# What Suits the Surface of HypA? A Tutorial in Questions

The target is the hydrogenase maturation factor HypA from Archaea.

Target sequence: MHEWALAKGVISTALEVAEEKGATGIEKINIKIGSLQDVERDIFEYALGEISSGTLAEGSEMNIETVTAELECRVCGEEWEFDESKEELDEEETESIHFIPDLAHSYIRCPNCSSPDFKIEKGRGVWLDSVELRSDDSGS

Starting binder: QNPLKRMRIRVRLRLERLGPRVRVSFAEKVVDDDDDDEEEEYDDDAEVFYMNWEELLNLDFFRAFLREARRRRRQ

Computed backbone of the complex, before any changes:
């Protein structure tokens, strides 16, 4: 399932960063999920726990924040949020965008000029945003 | 007991679902606790890679990919 693959990507990256820095532990893993990304939160969180078990990431504090997608019209410069557009979409359209975010250009129009030509910021994908590491201070 | 040292690493790994493939946007910005991070722009000039879901699930493959991508950025 895609939630599991996304969780593996996040944890794998956190571990690589920790190994490169010589960390002896991971205190926090800060994750963001875009509002245009269809992710079942419970499944994703379960996968994070399972994948981190037995690794440096085990027992870390995992913070997950949803980030609202921000849209900007390339024609007129109007800015709005996906949640405003979502209220005008039916369930099939919403699900299609969550499954394939680029479909947003097929269903969403600028509220000012009706252009389908807009950029989407902050609301696509799953991020590993930051990792807080712990390490011993050892000499050479 | 050794003194504990904490640090925060800003990582710009973004994973986007594109149907049967995953778009991986990777940029790394190493920030100590002292840096100003309030106005960060995460989407500029990130290197973009594509892989299928099987590749992302393969821990050895993805970690090797990450090591190579990070090695290139250090040079």
């Amino acid at each position: 399932m895609h939630e599991w693959a996304l969780a593996k990507g996040v944890i794998s990256t956190a571990l690589e960063v920790a190994e490169e820095k010589g960390a002896t532990g991971i205190e926090k893993i800060n994750i963001k999920i875009g509002s245009l990304q269809d992710v079942e939160r419970d499944i994703f969180e379960y996968a994070l726990g399972e994948i981190s078990s037995g690794t440096l990431a085990e027992g870390s504090e995992m913070n997950i924040e949803t980030v609202t997608a921000e849209l900007e019209c390339r024609v007129c410069g109007e800015e709005w949020e996906f949640d405003e557009s979502k209220e005008e979409l039916d369930e099939e359209e919403t699900e299609s965008i969550h499954f394939i975010p680029d479909l947003a250009h097929s269903y969403i129009r600028c509220p000012n000029c009706s252009s389908p030509d807009f950029k989407i910021e902050k609301g696509r994908g799953v991020w590993l945003d930051s990792v807080e590491l712990r390490s011993d201070d050892s000499g050479s | 007991q050794n003194p504990l040292k904490r640090m925060r690493i800003r990582v710009r790994l973004r994973l986007e679902r594109l149907g049967p493939r995953v778009r991986v946007s990777f940029a790394e910005k190493v920030v100590d606790d002292d840096d100003d991070d309030e106005e960060e722009e995460y989407d500029d000039d990130a290197e973009v890679f594509y892989m299928n879901w099987e590749e992302l699930l393969n821990l050895d493959f993805f970690r090797a990919f990450l090591r190579e991508a990070r090695r290139r950025r250090r040079q």

Every structure here, and every gain, loss or lack of change, is a computed estimate rather than a measurement.

## Strands 1 and 2

Q: The working design is, for now, the starting binder. I9V trims a side chain in its strand 1, and E16S replaces an acid with a small polar residue in strand 2. What does I9V/E16S do?

A: The I9V/E16S design is expected to be a weaker binder, so the working design stays as it was. Binder Ile9 packs against target Val17, Lys21 and Leu133; Val9 keeps the first two and its backbone pairing with Val131, but loses Leu133. Binder Glu16 forms a salt bridge with target Arg124, while Ser16 only grazes Gly125. Losing that charge pair may contribute, but the two edits are not separated.

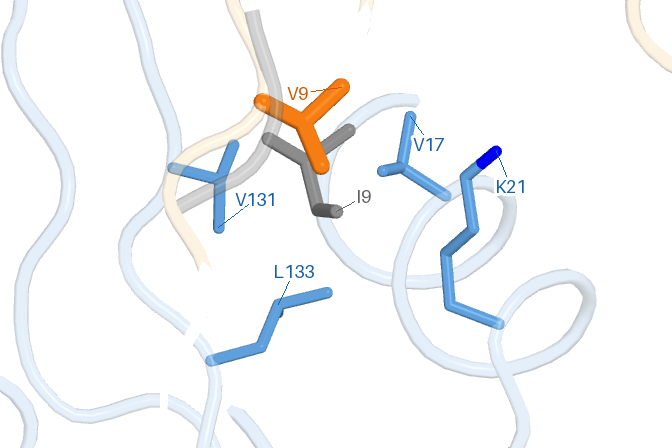
Close-up of I9V, with the old side chain gray, the new one orange and target residues Val17, Lys21, Val131 and Leu133 blue. Each close-up shows one of several predicted models, with close polar atoms joined by dashes; only those that persist from model to model count as bonds in the text.

Q: Leu13 lies in the binder's strand 2. What if L13A cuts it back to a single methyl group?

A: With L13A alone, the design is expected to be a much weaker binder, and the edit is not kept. Leu13 packs on target Thr13 and pairs through its backbone with Leu128. With Ala13, the model no longer places this residue reliably against the target. A likely reason is that Ala is too small to replace the greasy contact Leu makes.

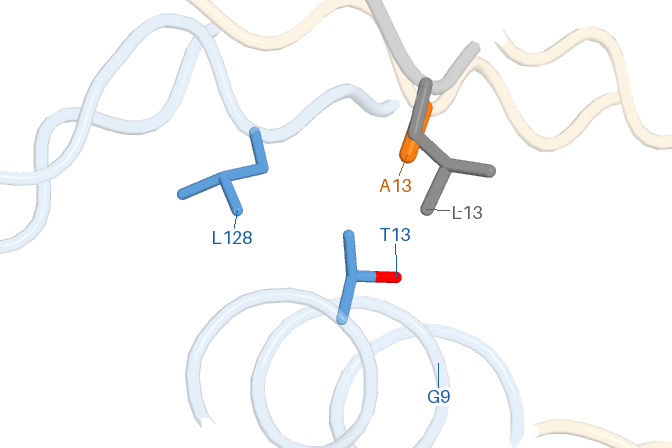
Close-up of L13A beside target residues Gly9, Thr13 and Leu128.

Q: Does the neighborhood respond differently when L13A arrives with I9V and V11L, the latter lengthening a side chain in the loop between the strands?

A: I9V/V11L/L13A is also expected to be a much weaker binder, and the working design is unchanged. Before the edits, binder Ile9 packs on target Val17, Lys21 and Leu133, Val11 on Leu128, and Leu13 on Thr13, each with backbone pairing to the target. Afterwards, none of the three has a dependable placement. L13A does similar damage by itself, so it may account for this result; the other two edits remain unjudged.

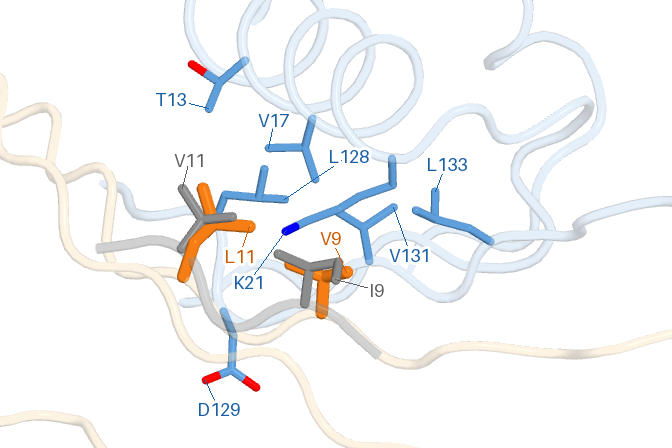
Close-up of I9V and V11L, with target residues Thr13, Val17, Lys21, Leu128, Asp129, Val131 and Leu133.

## Helix 1 and the N-terminal loop

Q: P3S changes the binder's N-terminal loop, and L57Y puts a large aromatic residue on helix 1. Does P3S/L57Y shift the prediction?

A: It hardly does: the P3S/L57Y design is expected to bind about as well as the working design, which stays in place. Position 3 touches the target only lightly with either residue. Leu57 packs on target Ala5 and Lys8, and its backbone hydrogen-bonds to Lys8; Tyr57 keeps all this and adds Trp4. Elsewhere, binder Arg17 loses a hydrogen bond to His2, which may offset the added contact.

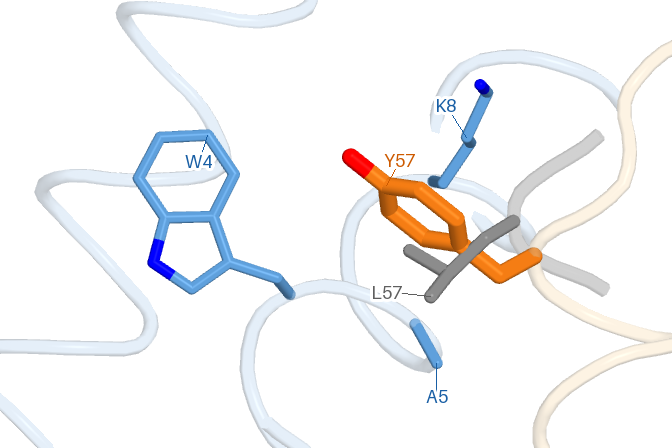
Close-up of L57Y next to target residues Trp4, Ala5 and Lys8.

## Strand 2 and helix 2

Q: R14L removes a charge from strand 2, F62Q makes a helix 2 position polar, and R74K swaps one basic residue for another near the C-terminus. What follows from R14L/F62Q/R74K?

A: This design is expected to be a weaker binder, and none of its edits is carried forward. Binder Arg14 hydrogen-bonds to the backbone of target Arg124 and packs on Trp127; Leu14 keeps Trp127 but not the hydrogen bond. Phe62 packs on Gly9 and Ser12, whereas Gln62 finds no lasting contact. Arg74's salt bridge with Glu20 also disappears with Lys74. Polar Gln may be a poor stand-in for greasy Phe, but the three effects are tangled together.

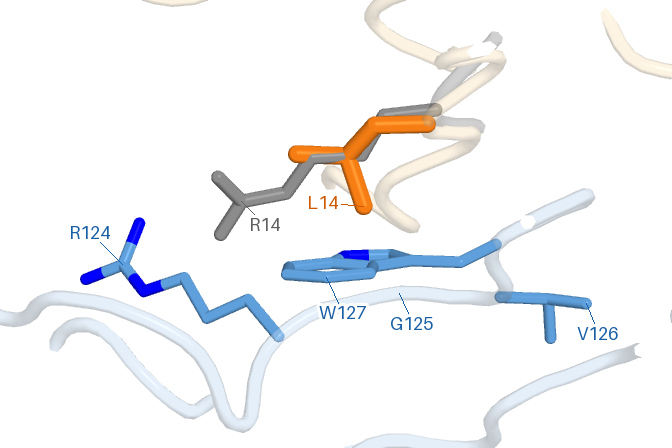
Close-up of R14L with target residues Arg124, Gly125, Val126 and Trp127.

Q: Farther along helix 2, R70E reverses a charge. How much does that matter?

A: Very little: with R70E, the design is expected to be neither a stronger nor a weaker binder, and the working design keeps Arg70. That Arg packs on target Val17 and Glu20, forms a salt bridge with Glu20 and hydrogen-bonds to the backbone of Glu16. Glu70 makes no steady contact. A new salt bridge between binder Glu28 and target Lys21 might compensate, though the contacts alone don't settle it.

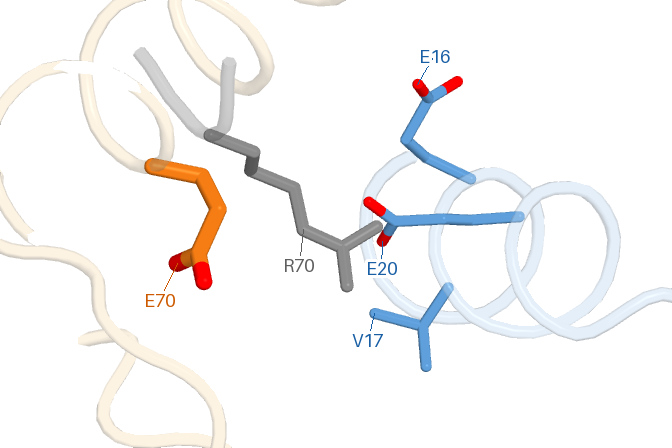
Close-up of R70E near target residues Glu16, Val17 and Glu20.

## Helix 1 and its surroundings

Q: Position 57 on helix 1 has been tried with a large ring. What if L57A makes it small instead?

A: The L57A design is expected to be a stronger binder and becomes the working design. Ala57 still packs on target Ala5 and keeps its backbone hydrogen bond to Lys8, but gives up Leu57's packing on Lys8. Nearby, binder Leu56 now packs on Leu6, and Leu66 on Ser12. Perhaps the smaller side chain lets its neighbors settle closer, an inference that also fits the lack of gain from Tyr57.

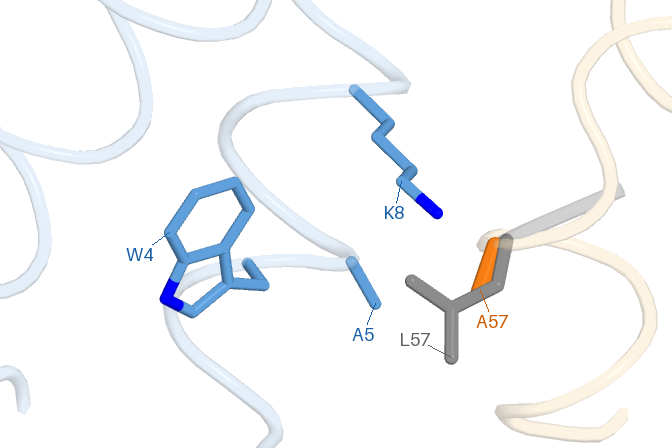
Close-up of L57A with target residues Trp4, Ala5 and Lys8.

Q: With Ala57 in place, R6Y trades a strand 1 charge for an aromatic ring, and L56F enlarges the neighboring helix 1 residue. What is the effect of R6Y/L56F?

A: The R6Y/L56F design is expected to be a much weaker binder, so the working design holds. Binder Arg6 forms a salt bridge with target Glu27; Tyr6 packs on Glu27 and Arg134 without that charge pair. Phe56 packs on the same Ala5 and Leu6 as Leu56 did, yet Ala57 loses both its packing on Ala5 and its backbone hydrogen bond to Lys8. The bulkier Phe may push its neighbor away, but R6Y could share the blame.

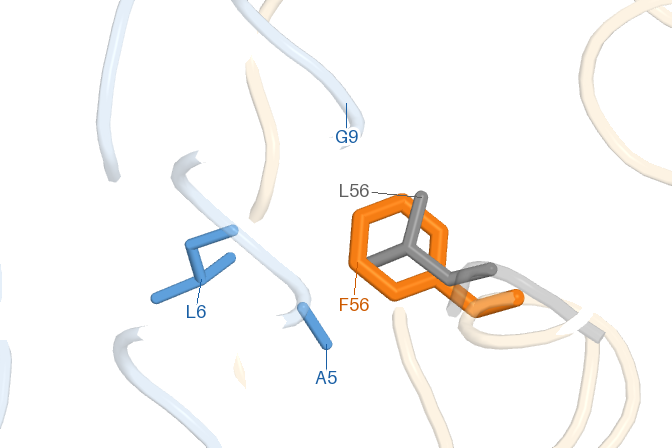
Close-up of L56F against target residues Ala5, Leu6 and Gly9.

## Strand 1, strand 2 and the start of helix 2

Q: I9V returns, joined by R17P at the end of strand 2 and L59S, a greasy-to-polar change on helix 2. Where does I9V/R17P/L59S lead?

A: This design is expected to be a stronger binder, and all three edits enter the working design. Val9 again keeps target Val17, Lys21 and the backbone pairing with Val131 while losing Leu133. Arg17 gives up a salt bridge with Asp38, and Pro17 packs on Met1 and Gln37 instead. Leu59's packing on Lys8 gives way to a hydrogen bond from Ser59 to Ser12. The contacts are a mixture of gains and losses, and do not show which edit helps.

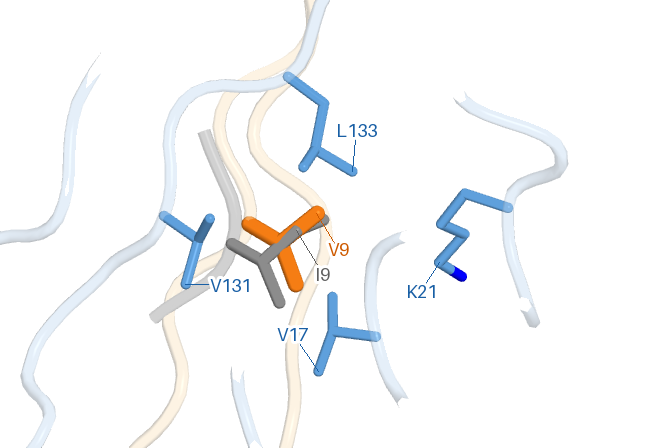
Close-up of I9V in the updated binder, with target residues Val17, Lys21, Val131 and Leu133.

Q: On helix 2, F62M replaces a ring with a flexible greasy chain, and R63E reverses a charge. What does F62M/R63E change?

A: Overall, the F62M/R63E design is expected to bind about equally well, and the working design is retained. Binder Phe62 packs on target Gly9; Met62 packs on Ser12 instead. Arg63 has salt bridges with Glu16 and Glu19, while Glu63 sits near Glu19 with the same charge. That should be unfavorable, so the contacts do not explain the even result.

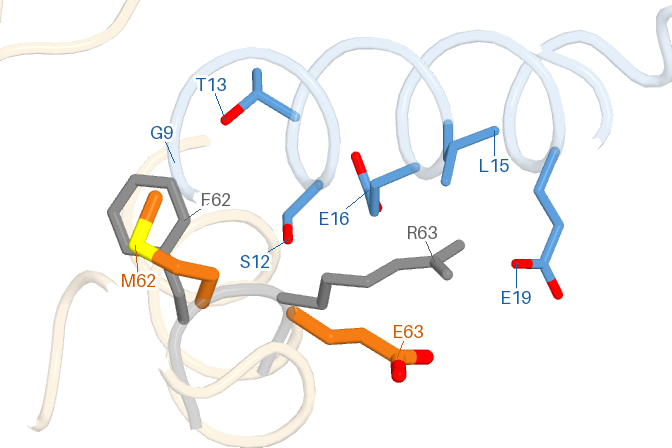
Close-up of F62M and R63E around target residues Gly9, Ser12, Thr13, Leu15, Glu16 and Glu19.

## The N-terminal loop and helix 2

Q: L4Q makes a loop position polar, while L66H places a polar ring on helix 2. How does L4Q/L66H fare?

A: The L4Q/L66H design is expected to be a weaker binder, leaving the working design as it is. Binder Leu4 packs on target Arg134, but Gln4 makes only slight contact there. His66 keeps Leu66's packing on Thr13 and Glu16 and even adds a hydrogen bond to Thr13. His is more polar than Leu, which may suit this packed position less well; the pairing with L4Q leaves that uncertain.

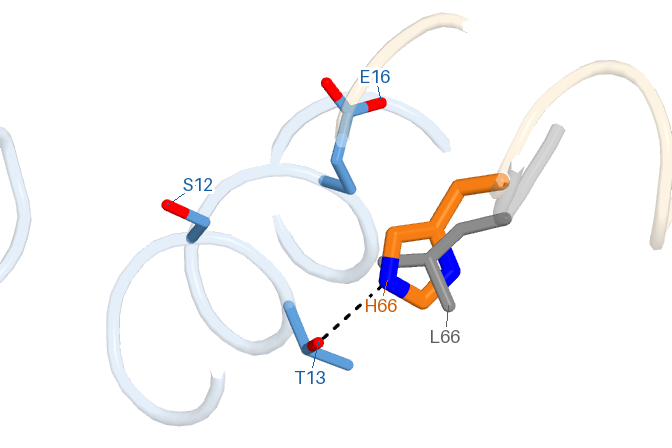
Close-up of L66H with target residues Ser12, Thr13 and Glu16.

## The strand pair and its loop

Q: V11L lengthens the loop residue, L15F adds a ring in strand 2, and R73A shortens a helix 2 residue. What does V11L/L15F/R73A achieve?

A: No clear change: the V11L/L15F/R73A design is expected to match the working design, which remains the base. Leu11 keeps Val11's packing on target Leu128 and backbone pairing with Asp129, and adds Val17. Phe15 retains Leu6, Gly9 and the backbone pairing with Val126. Position 73 has no steady contact either way. This broad preservation of contacts fits the result.

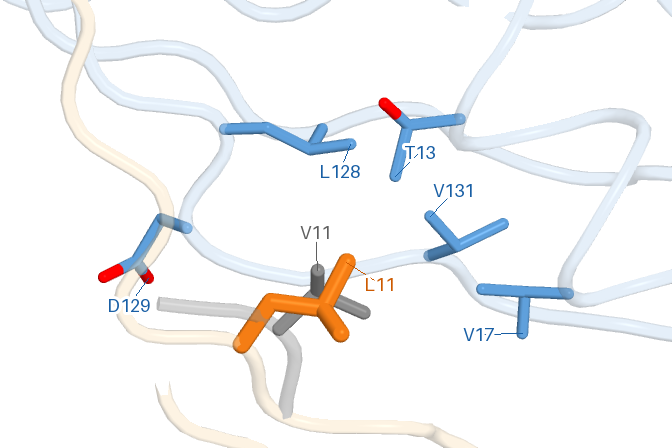
Close-up of V11L near target residues Thr13, Val17, Leu128, Asp129 and Val131.

Q: What if L4P alone puts a rigid residue in the N-terminal loop?

A: With L4P, the design is expected to be neither stronger nor weaker as a binder, and Leu4 stays. Both Leu4 and Pro4 pack on target Arg134. Both are nonpolar, which may be why the exchange matters so little.

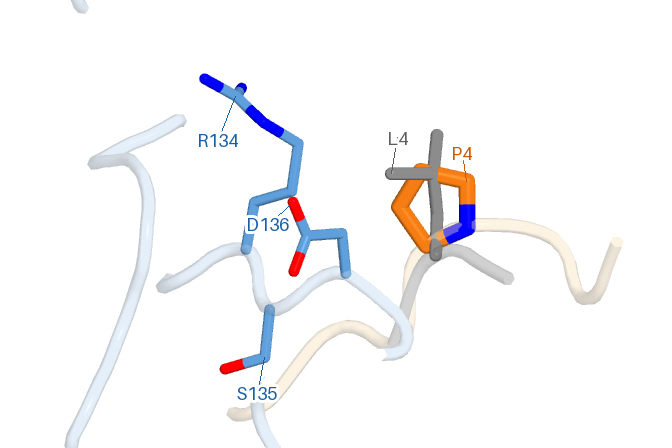
Close-up of L4P beside target residues Arg134, Ser135 and Asp136.

Q: L13F and R14L alter neighbors in strand 2, while L56T makes a helix 1 residue smaller and more polar. What is the result of L13F/R14L/L56T?

A: This design is expected to be a much weaker binder, and the working design stands. Phe13 keeps the old packing on target Thr13 and Leu128 and adds Gly9. Leu14 loses Arg14's hydrogen bond to the backbone of Arg124. Thr56 packs only on Ala5, where Leu56 also reached Leu6 and Gly9. That loss of greasy contact is one plausible cause, but no edit is isolated.

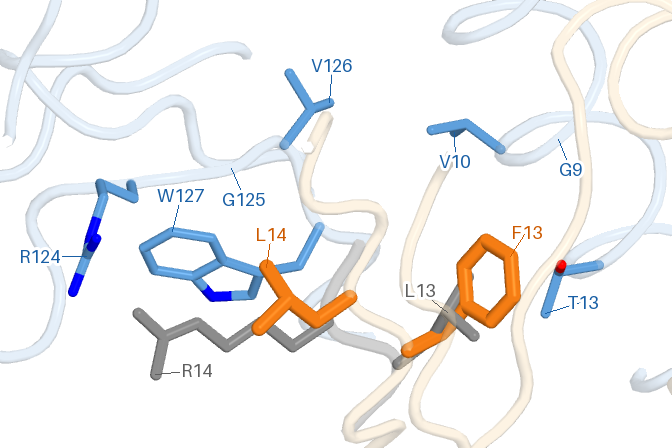
Close-up of L13F and R14L with target residues Gly9, Val10, Thr13, Arg124, Gly125, Val126 and Trp127.

Q: L15F comes back, now with R8M, which replaces a strand 1 charge with a greasy chain. What does R8M/L15F do?

A: The R8M/L15F design is expected to be a stronger binder and becomes the new working design. Binder Arg8 makes only light contact with target Ser130, Val131 and Glu132, whereas Met8 packs on all three. Phe15 keeps Leu6, Gly9 and the backbone pairing with Val126, and adds Val10. More nonpolar contact is a reasonable explanation, though the two edits cannot be credited separately.

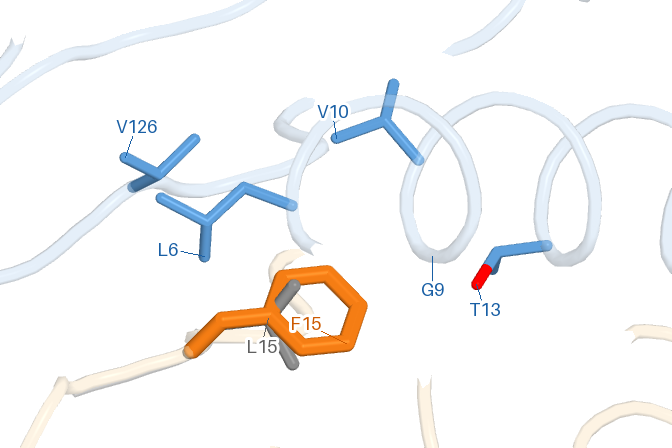
Close-up of L15F among target residues Leu6, Gly9, Val10, Thr13 and Val126.

## Both ends of the contact surface

Q: K5R exchanges one basic loop residue for another. Does the prediction move?

A: Not noticeably: the K5R design is expected to bind about as well as before, and Lys5 is kept. The backbone pairing with target Ser135 survives. Lys5's packing on Ser135 is replaced by a salt bridge from Arg5 to Asp137. The unchanged positive charge may help explain the similar outcome.

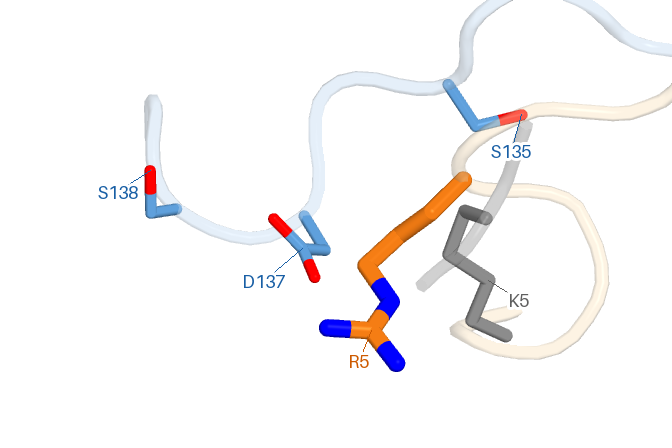
Close-up of K5R with target residues Ser135, Asp137 and Ser138.

Q: Q1N changes the first residue, and L66A shrinks a helix 2 side chain. What does Q1N/L66A do?

A: The Q1N/L66A design is expected to be a weaker binder, so neither edit is adopted. Position 1 has no steady contact before or after. Leu66 packs on target Thr13 and Glu16, but Ala66 merely brushes Glu16. Ala is probably too short to fill Leu's place, making L66A the likelier cause, though not a proven one.

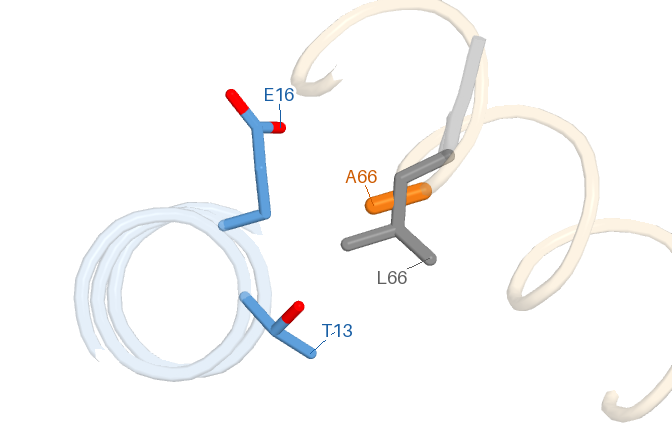
Close-up of L66A facing target residues Thr13 and Glu16.

Q: In the current working design, Leu4 makes no steady contact. Does L4P matter now?

A: Again, L4P leaves the design expected to be neither a stronger nor a weaker binder, and Leu4 remains. Pro4 packs on target Arg134 and Asp136, contacts that Leu4 lacks here. The added contact brings no predicted benefit, perhaps because this loop contributes little.

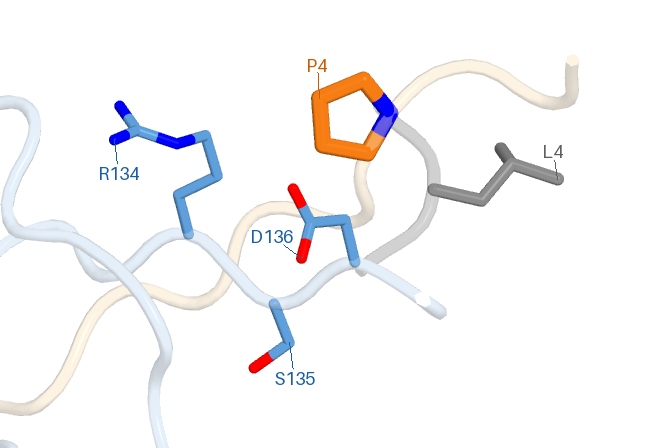
Close-up of L4P, with the old binder laid onto the new pose, near target residues Arg134, Ser135 and Asp136.

## The complete interface

The best design is the working design that carries L57A, I9V/R17P/L59S and R8M/L15F. It is expected to be a much stronger binder than the starting one.

Final binder: QNPLKRMMVRVRLRFEPLGPRVRVSFAEKVVDDDDDDEEEEYDDDAEVFYMNWEELANSDFFRAFLREARRRRRQ

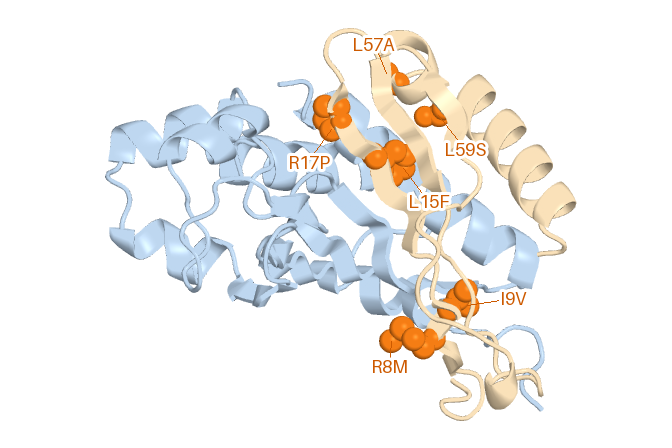
The whole final complex, with the target pale blue, the binder pale orange and the side chains that differ from the start shown as orange spheres.

## What this target wants from a binder

The predictions favor a binder whose first two strands pair with the target's stretch from Val126 to Ser135 while two helices cover its N-terminal helix. At position 13, they favor Leu: Ala alone is very costly, and Phe appears only in a poor combination. Position 15 accepts Phe, and Met8 accompanies it in the improved design.

On helix 1, a small Ala at 57 is favored over Leu, while Tyr brings no gain. Leu is the safer choice at 56, since both Phe and Thr occur in much weaker designs, though always with other edits. On helix 2, Leu66 deserves protection from shortening or added polarity, with the same caution.

Target Glu16, Glu19 and Glu20 seem to invite basic side chains, yet reversing Arg70 alone, or Arg63 alongside F62M, changes little. Such salt bridges look helpful but not decisive. Keeping Arg14 and Glu16 near target Arg124 is prudent, because their replacements appear only in weaker designs, never alone.

Position 4 tolerates Pro, and position 5 tolerates Arg. Val9 appears in both stronger and weaker designs, so its own effect remains open. Above all, the predictions favor avoiding lost greasy contact at the center, and they warn against assuming that a bigger side chain or an extra contact means stronger binding.